Client: What surface does this minibinder cover on its target, prephenate dehydrogenase?

The target sequence is MKILIIGLGLIGGSMARALKYNTEHYVAGYDIRRDAVRKALLVGAIDEIVENPDNLDGYDVVMLASYPSVTLDFFNVKASLIKKGAYVYDLGGIKRQVCEAGFAAAEKYGFCFVGGHPMAGIQYSGFEASRESLFNNATMLLVPHRDIDVRQLDFTVKLFKACGFTSVKITDAENHDRIIAYTSQLAHVLSNAYVKSPTAPEFKGYSAGSFRDLTRVAHLNAKMWAELFMDNRDNLIREVECLAHSLLEYSDAMKAGDTARLEQLLEDGCKINDEIKADEKK

The starting binder is SKWYEKMMDELVALFVEFGMSEEDSDTLQTIFMAIHVYYGKQGDFDGFYEQGKAALQLYKDMGILTQKQFDQLLEVVKENVAVAAAESQ

Structure prediction before any mutation:
């Protein structure tokens, strides 16, 4: 199979490396960052540099590892150039808008689109951080069209298993974006907001693991995350407000001197966390 | 979905008995999960059956399943779907 990867950052670069390491597929790469593409060729992560991604008719698989806005523009401008019967995968962090565009383009131009989200990452970015093992022991979330052919789905699952994923989970775009708003986006908002306390500059000598854990993702690419948050703002606003309300319950109990209520709030949280951890082991 | 979990436990036991590779077993289970998300969870039990049959037919066409093995697996799907449809009334 001939595979084109558009975007050679951490995810796209690691996909290229994994495919070259585990398969005999021919892998081409495109990125506006010429240094990233050149490095990818030199280390054998790709077989070919694509200078102009308008030449899409030669590829059996296209992987889009870009920001949502770039991916939407790709479907708007370049989808007509995709080989009929090709597989097109988006690898971005949100799914509703991209899957809507991708499914519409696939129907119009005669290719197979599947939304994807590799649940893997490290705090580093760029091609330099990529590695063939990034997806080992990771989950691939897939958003196929509800009418996907079972042959297309079989190929897709086997392709991502070959990239190192040990788990493939099928979901829909609505559930994906709703759950990701909580598990990923809210965590980043919380961490970034947490460091803004007027007390934060005085932390030295007073902190341990809990402070480190809660601030781990506070430093983030503001432009990228703002795009992701705005693209999922209905879900994220709901999660932020839910957390803010929950936090105020603890404050209100303390203001009232209501130790019994505070204990109940804490016990409820412990119980819920224990239930979540039990389900995770299943 | 208790009916789906029961059906999958039965199918996987047969996959092991038939000596199906881990890769083929995992992939077929993932295909059934997709069918469950788009048909089973929506109460479209006829659609679930037809797509489940198509998935088993694919694996028979690839030479992974014999006709006898296909028939056994399809009967498991049919029986569990019938129970699910009856319980949804």
């Amino acid at each position: 199979m001939k595979i084109l990867i558009i975007g050679l950052g951490l995810i796209g670069g690691s996909m290229a490396r994994a495919l070259k390491y585990n398969t005999e597929h021919y892998v081409a790469g495109y990125d506006i960052r010429r240094d990233a593409v050149r490095k990818a060729l030199l280390v054998g992560a790709i077989d070919e540099i694509v200078e102009n991604p308008d030449n899409l008719d030669g590829y059996d698989v296209v992987m889009l590892a870009s920001y949502p806005s770039v991916t939407l523009d790709f479907f708007n401008v370049k989808a007509s150039l995709i080989k009929k019967g090709a597989y097109v995968y988006d690898l971005g962090g949100i799914k509703r808008q991209v899957c809507e565009a991708g499914f519409a383009a696939a129907e119009k131009y005669g290719f197979c689109f599947v939304g994807g989200h590799p649940m893997a990452g490290i705090q580093y970015s760029g091609f330099e951080a990529s590695r063939e093992s990034l997806f080992n022991n990771a989950t691939m979330l897939l958003v196929p069209h509800r009418d996907i052919d079972v042959r297309q789905l079989d190929f897709t699952v086997k392709l991502f298993k070959a990239c190192g994923f040990t788990s493939v989970k099928i979901t829909d775009a609505e559930n994906h974006d709703r759950i990701i708003a909580y598990t990923s986006q809210l965590a980043h908002v919380l961490s970034n907001a947490y460091v803004k306390s007027p007390t934060a500059p005085e932390f030295k000598g007073y902190s341990a693991g809990s402070f480190r854990d809660l601030t781990r993702v506070a430093h983030l690419n503001a432009k990228m995350w703002a795009e992701l948050f705005m693209d999922n703002r209905d879900n994220l606003i709901r999660e932020v407000e839910c957390l803010a309300h929950s936090l105020l319950e603890y404050s209100d109990a303390m203001k009232a001197g209501d130790t019994a209520r505070l204990e109940q709030l804490l016990e409820d949280g412990c119980k819920i966390n224990d239930e979540i951890k039990a389900d995770e082991k299943k | 979905s208790k009916w789906y979990e029961k059906m999958m436990d039965e199918l996987v036991a047969l996959f092991v008995e038939f000596g199906m590779s881990e890769e083929d077993s995992d992939t077929l289970q993932t295909i059934f999960m997709a069918i469950h998300v788009y048909y089973g969870k929506q109460g479209d039990f006829d659609g679930f059956y037809e797509q489940g049959k198509a998935a088993l037919q694919l694996y028979k066409d690839m030479g992974i399943l014999t006709q006898k093995q296909f028939d056994q697996l399809l009967e498991v799907v049919k029986e569990n779907v019938a129970v699910a449809a009856a319980e949804s009334q």

Consultant: It covers a target helix, a strand and nearby loops, where nonpolar V150, L153, V157, V168 and I170 lie among charged residues such as D154, K158 and K161. Binder helices 2 and 3 make the contacts. All the structures and binding outcomes here come from computation, and none is measured. Positions up to 89 are the binder's, and those above 140 are the target's. Each variant is built on and compared with the template, the best design so far.

Client: What happens with E23Y/T27E? In helix 2, E23 grazes target K158, while T27 rests against D154, V157 and K158.

Consultant: This variant underperforms the starting design in silico by a wide margin. Y23 lies against K158, but E27 sits close to the negative D154, and binder D24 loses its salt bridge to K158. Charge repulsion is a plausible cause, though neither mutation is isolated.

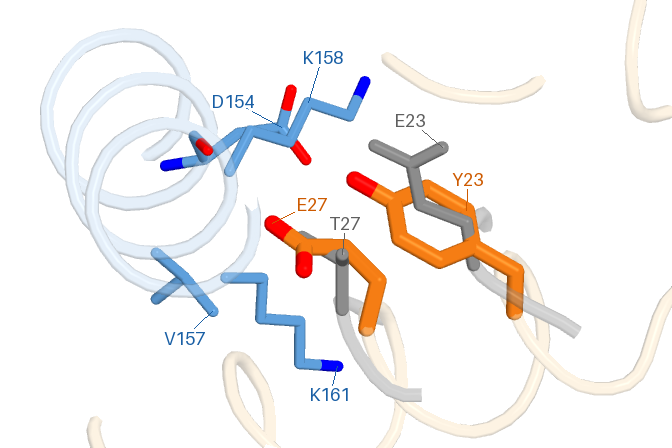
E23Y/T27E is shown with old side chains in gray, new ones in orange, and target D154, V157, K158 and K161 in blue. Here and below, any dashes link polar atoms that lie close in one sampled model; the text counts only contacts that most of the models share.

Client: And V37R/Y38L, further along helix 2? V37 brushes target I170; Y38 contacts P144 and R146 and hydrogen-bonds to the backbone of P144 and T171.

Consultant: It outperforms the template in silico and replaces it. R37 lies along I170 and T171, hydrogen-bonds to the I170 backbone and forms a salt bridge with D172. L38 only skims R146 and I148. Binder A34 gains contact with L153, and A54 and A55 with V150. These gains seem to outweigh losing the tyrosine's hydrogen bonds and the salt bridges of binder D24 and D26.

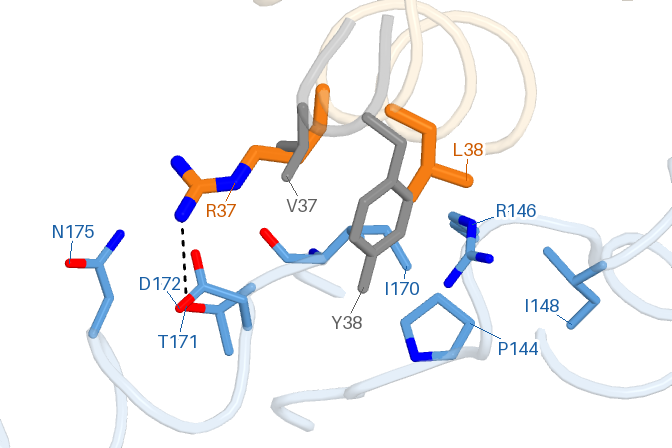
V37R/Y38L appears with target P144, R146, I170, T171 and D172.

Client: What about T27V/M33E in the same helix? T27 now touches target V157 and K158, and M33 has no lasting contact.

Consultant: The pair outperforms in silico and is carried forward. V27 keeps those neighbors and adds K161, while E33 just reaches V168. Valine swaps threonine's hydroxyl for a methyl, which probably suits V157 and the lysines' hydrocarbon stems, although E33 may contribute.

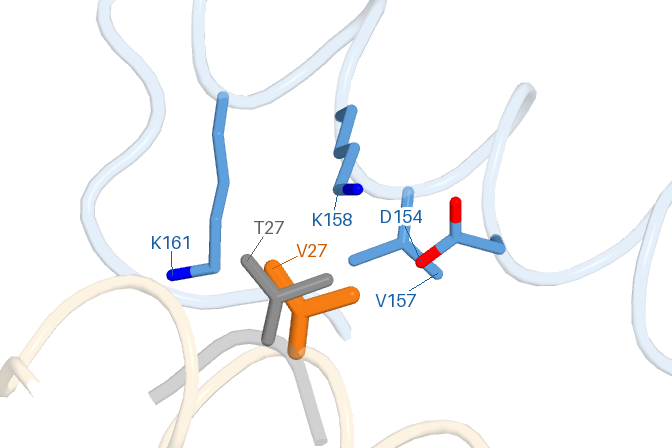
T27V is drawn beside target D154, V157, K158 and K161.

Client: In helix 3, A55 contacts target V150, and Y59 leans on D154 and hydrogen-bonds to it. How does A55D/Y59I fare?

Consultant: It underperforms heavily in silico, with no reliable placement on the target. Isoleucine cannot supply the tyrosine's hydrogen bond, and aspartate would put charge against nonpolar V150. Either could be responsible.

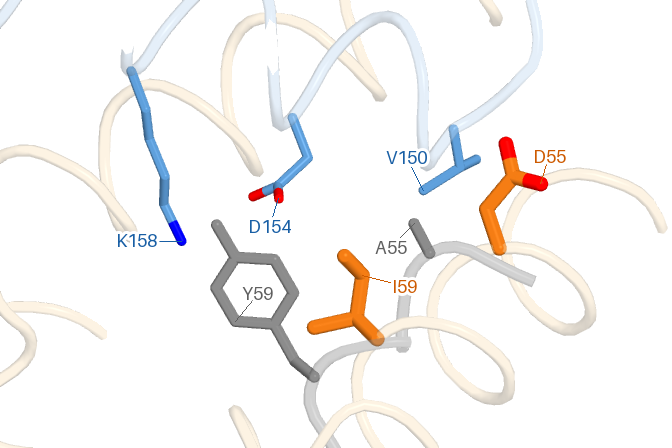
A55D/Y59I is shown with target V150, D154 and K158.

Client: What does I35V/L38D do? In helix 2, I35 lightly touches target V150, and L38 now rests on R146.

Consultant: In silico it greatly underperforms, and the binding arrangement is uncertain. Aspartate might seem a natural partner for arginine, but it gives up leucine's nonpolar surface and is costly to remove from water. With no dependable contacts, that explanation remains a guess.

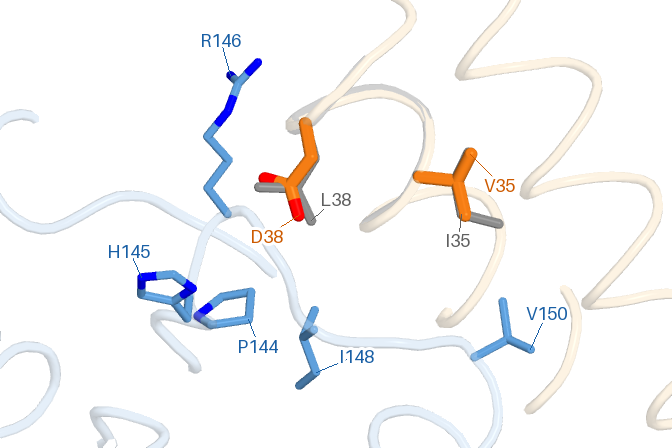
I35V/L38D is overlaid on the template's pose near target P144, R146, I148 and V150.

Client: How about V27L/A54L? V27 meets target V157, K158 and K161, and A54 in helix 3 meets V150.

Consultant: This one underperforms badly in silico. L27 keeps the same partners, but L54 hardly reaches V150, which binder Q51 now contacts, and Y59 no longer nestles against D154. The bulk at 54 may be displacing helix 3.

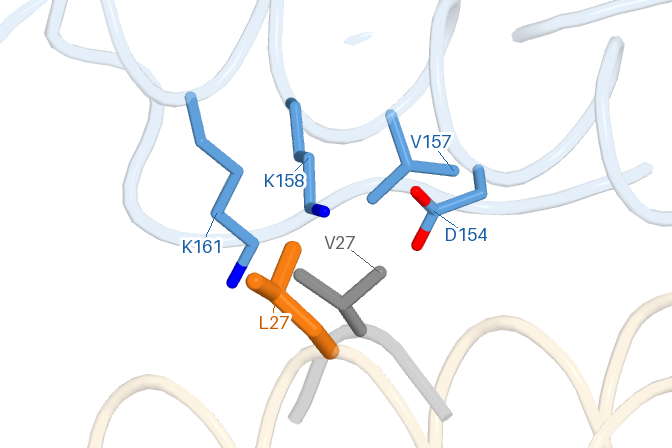
V27L appears alongside target D154, V157, K158 and K161.

Client: And I31F/E33D? In helix 2, I31 sits against target L153 and D154, while E33 grazes V168.

Consultant: It strongly underperforms in silico. The binder shifts, with F31 touching I148, D149, V150 and L153, and D33 holding no stable contact. Binder E23 gains a salt bridge to K158, but V27 and T30 both leave V157. The ring may be too large to fit without moving the helix.

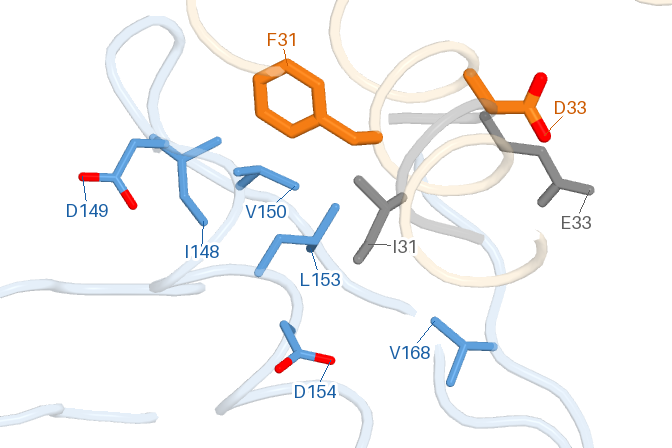
I31F/E33D is drawn with target I148, D149, V150, L153, D154 and V168.

Client: T30 in helix 2 contacts target V157, V168 and I170, and L58 in helix 3 covers V150, R151 and D154. What comes of T30I/L58H?

Consultant: It roughly ties in silico, so the template stays. I30 keeps the same neighbors, H58 hydrogen-bonds to D154, and binder D26 regains its salt bridge with K161. However, positions 54 and 58 both lose V150, so gains and losses may cancel.

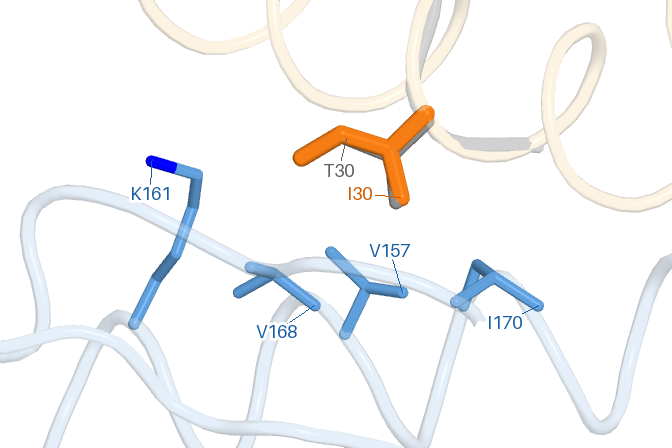
T30I is shown among target V157, K161, V168 and I170.

Client: What about I35E/A55E? Both old residues touch target V150, I35 only faintly.

Consultant: The variant underperforms severely in silico and finds no convincing bound position. Placing carboxylates around a valine would probably strip them of water without offering a polar partner.

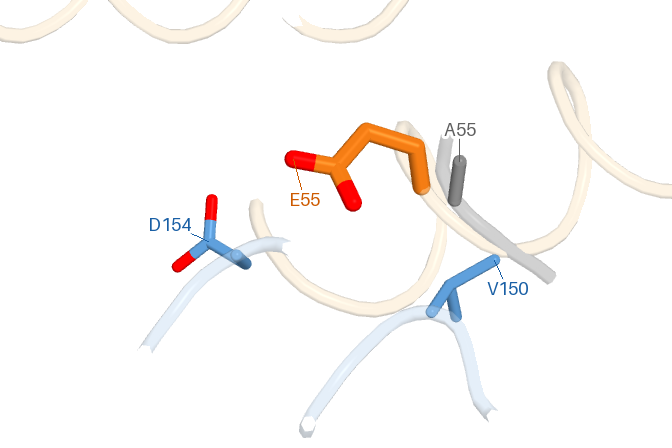
A55E appears with target V150 and D154.

Client: How does R37Q/L58K compare? R37 engages target I170, T171 and D172, while L58 lies over V150, R151 and D154.

Consultant: By a large margin, it underperforms in silico. Q37 still touches I170 but lacks the backbone hydrogen bond and the D172 salt bridge. K58 pairs with D154 while giving up V150 and R151, and binder A54 and Y59 lose packing too. The new charge pair apparently cannot repay these losses.

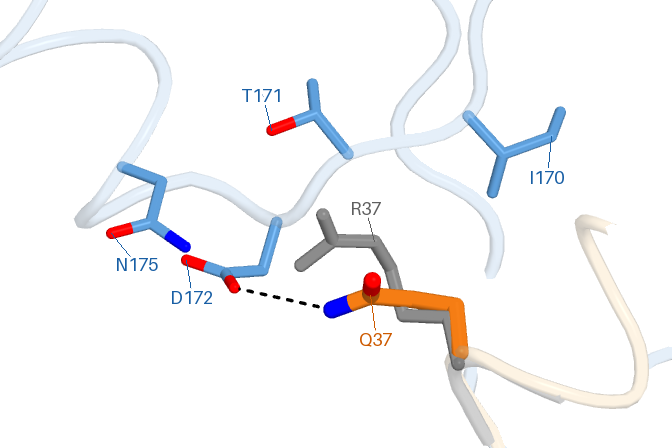
R37Q is drawn beside target I170, T171, D172 and N175.

Client: And A34N/A54V? A34 in helix 2 faces target L153 and I170, and A54 faces V150.

Consultant: It underperforms sharply in silico. The binder adopts a different pose, where N34 touches D147 and hydrogen-bonds to the R146 backbone, and V54 contacts V150 and D154. The alanines probably allow a close approach that larger side chains obstruct.

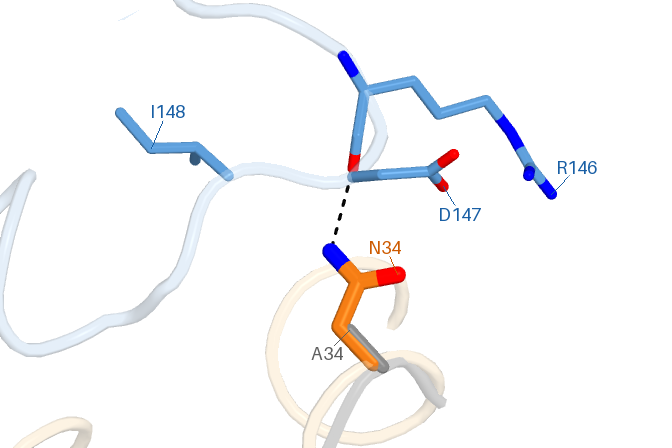
A34N is shown near target R146, D147 and I148, with the old binder overlaid on the new pose.

Client: What happens with V27A/Y59F? V27 contacts target V157, K158 and K161, and Y59 hydrogen-bonds to D154.

Consultant: In silico, this variant underperforms by a long way. A27 no longer reaches K161, and F59 touches D154 without the hydroxyl needed to bond to it. Either loss could matter, and the return of salt bridges from binder D24 and D26 does not rescue the design.

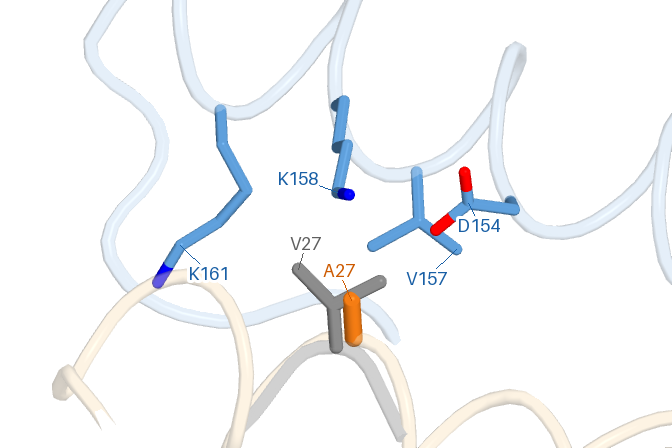
V27A appears with target D154, V157, K158 and K161.

Client: How about A34L/L38F? A34 lies against target L153 and I170, and L38 against R146.

Consultant: It substantially underperforms in silico. Both positions keep their partners and add P144, and F38 also reaches H145. The contacts do not explain the drop, though crowding is possible.

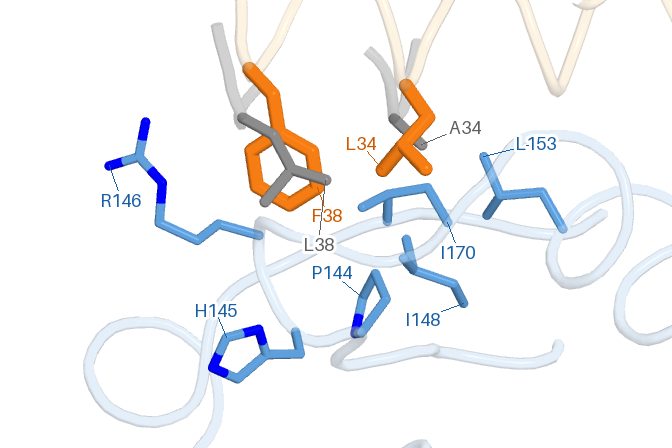
A34L/L38F is drawn with target P144, H145, R146, L153 and I170.

Client: And A34V/L38R, starting from those same template contacts?

Consultant: That pair underperforms in silico, though less severely. V34 retains L153 and I170. R38 forms a salt bridge with D147 and hydrogen-bonds to the R146 backbone, but also approaches that residue's positive charge, and binder A54 loses V150. Repulsion or extra bulk at 34 may outweigh the new bonds.

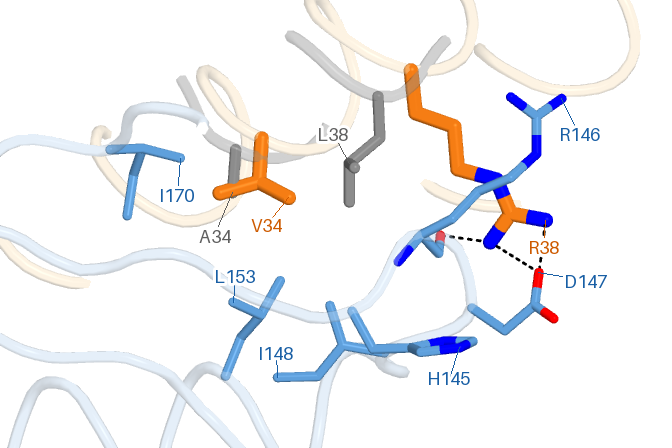
A34V/L38R is shown beside target R146, D147, L153 and I170.

Client: What does V27E/T30K do? V27 touches target V157, K158 and K161, and T30 touches V157, V168 and I170.

Consultant: It underperforms drastically in silico, leaving no trustworthy pose. Although glutamate could pair with the nearby lysines, both new charges would border nonpolar V157, which probably favors uncharged partners.

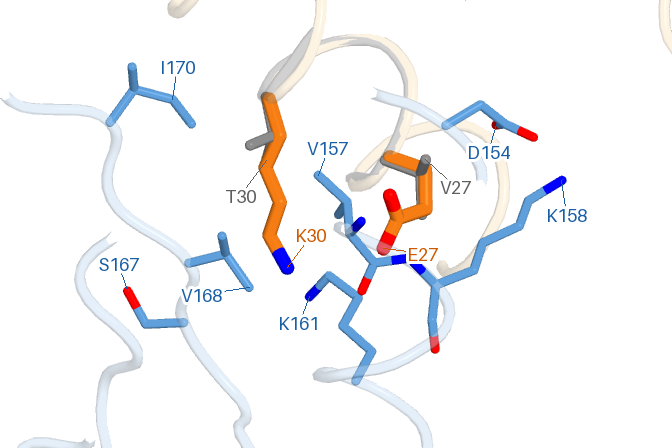
V27E/T30K is overlaid on the template's pose near target D154, V157, K158, K161, V168 and I170.

Client: And T30V/Q69D? T30 sits on that V157, V168 and I170 patch, while Q69 in helix 4 has no persistent target contact.

Consultant: This variant outperforms in silico and becomes the template. V30 keeps the same partners, and D69 also stays off the interface. A nonpolar side chain of threonine's shape plausibly suits the patch better, but an indirect effect of D69 cannot be excluded.

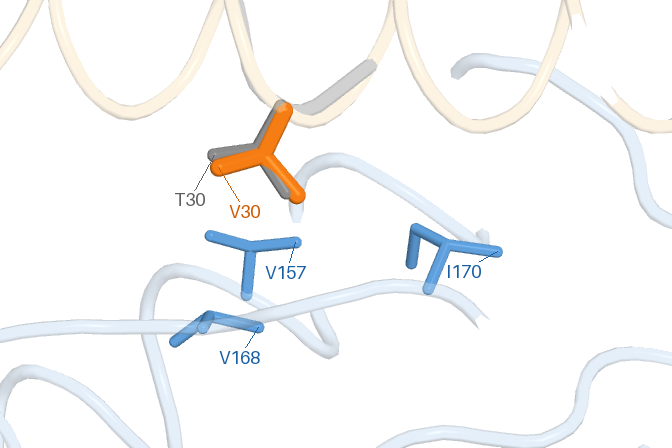
T30V appears against target V157, V168 and I170.

Client: Which design is best overall?

Consultant: The one carrying T27V/T30V/M33E/V37R/Y38L/Q69D. It far outperforms the starting design in silico, and its interface is predicted with confidence.

Its sequence is SKWYEKMMDELVALFVEFGMSEEDSDVLQVIFEAIHRLYGKQGDFDGFYEQGKAALQLYKDMGILTQKDFDQLLEVVKENVAVAAAESQ

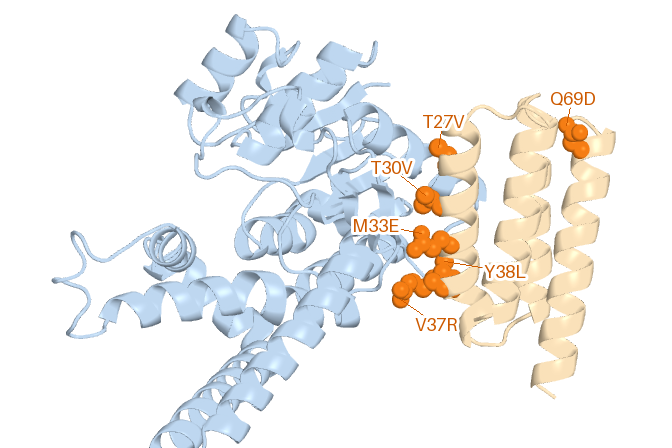
The final complex shows the target in pale blue and the binder in pale orange, with side chains that differ from the start as orange spheres.

Client: So what does this target want from a binder?

Consultant: The predictions favor compact nonpolar side chains along binder helix 2: valines at 27 and 30 around target V157, isoleucine at 31 against L153, and alanine at 34 against L153 and I170. Leucine at 38 rests on R146. In helix 3, they favor alanines at 54 and 55 and leucine at 58 around target V150.

The favored polar contacts flank that core: binder R37 with target D172 and the I170 backbone, binder Y59 with target D154, and binder D26 with target K161.

They disfavor charge at 27, 30, 35 and 55, more bulk at 31, 34 and 54, and losing the arginine at 37 or the hydroxyl at 59. Because the mutations come in pairs, each single-position preference is an inference. Across these variants, an added salt bridge does not improve predicted binding when the close nonpolar fit is lost.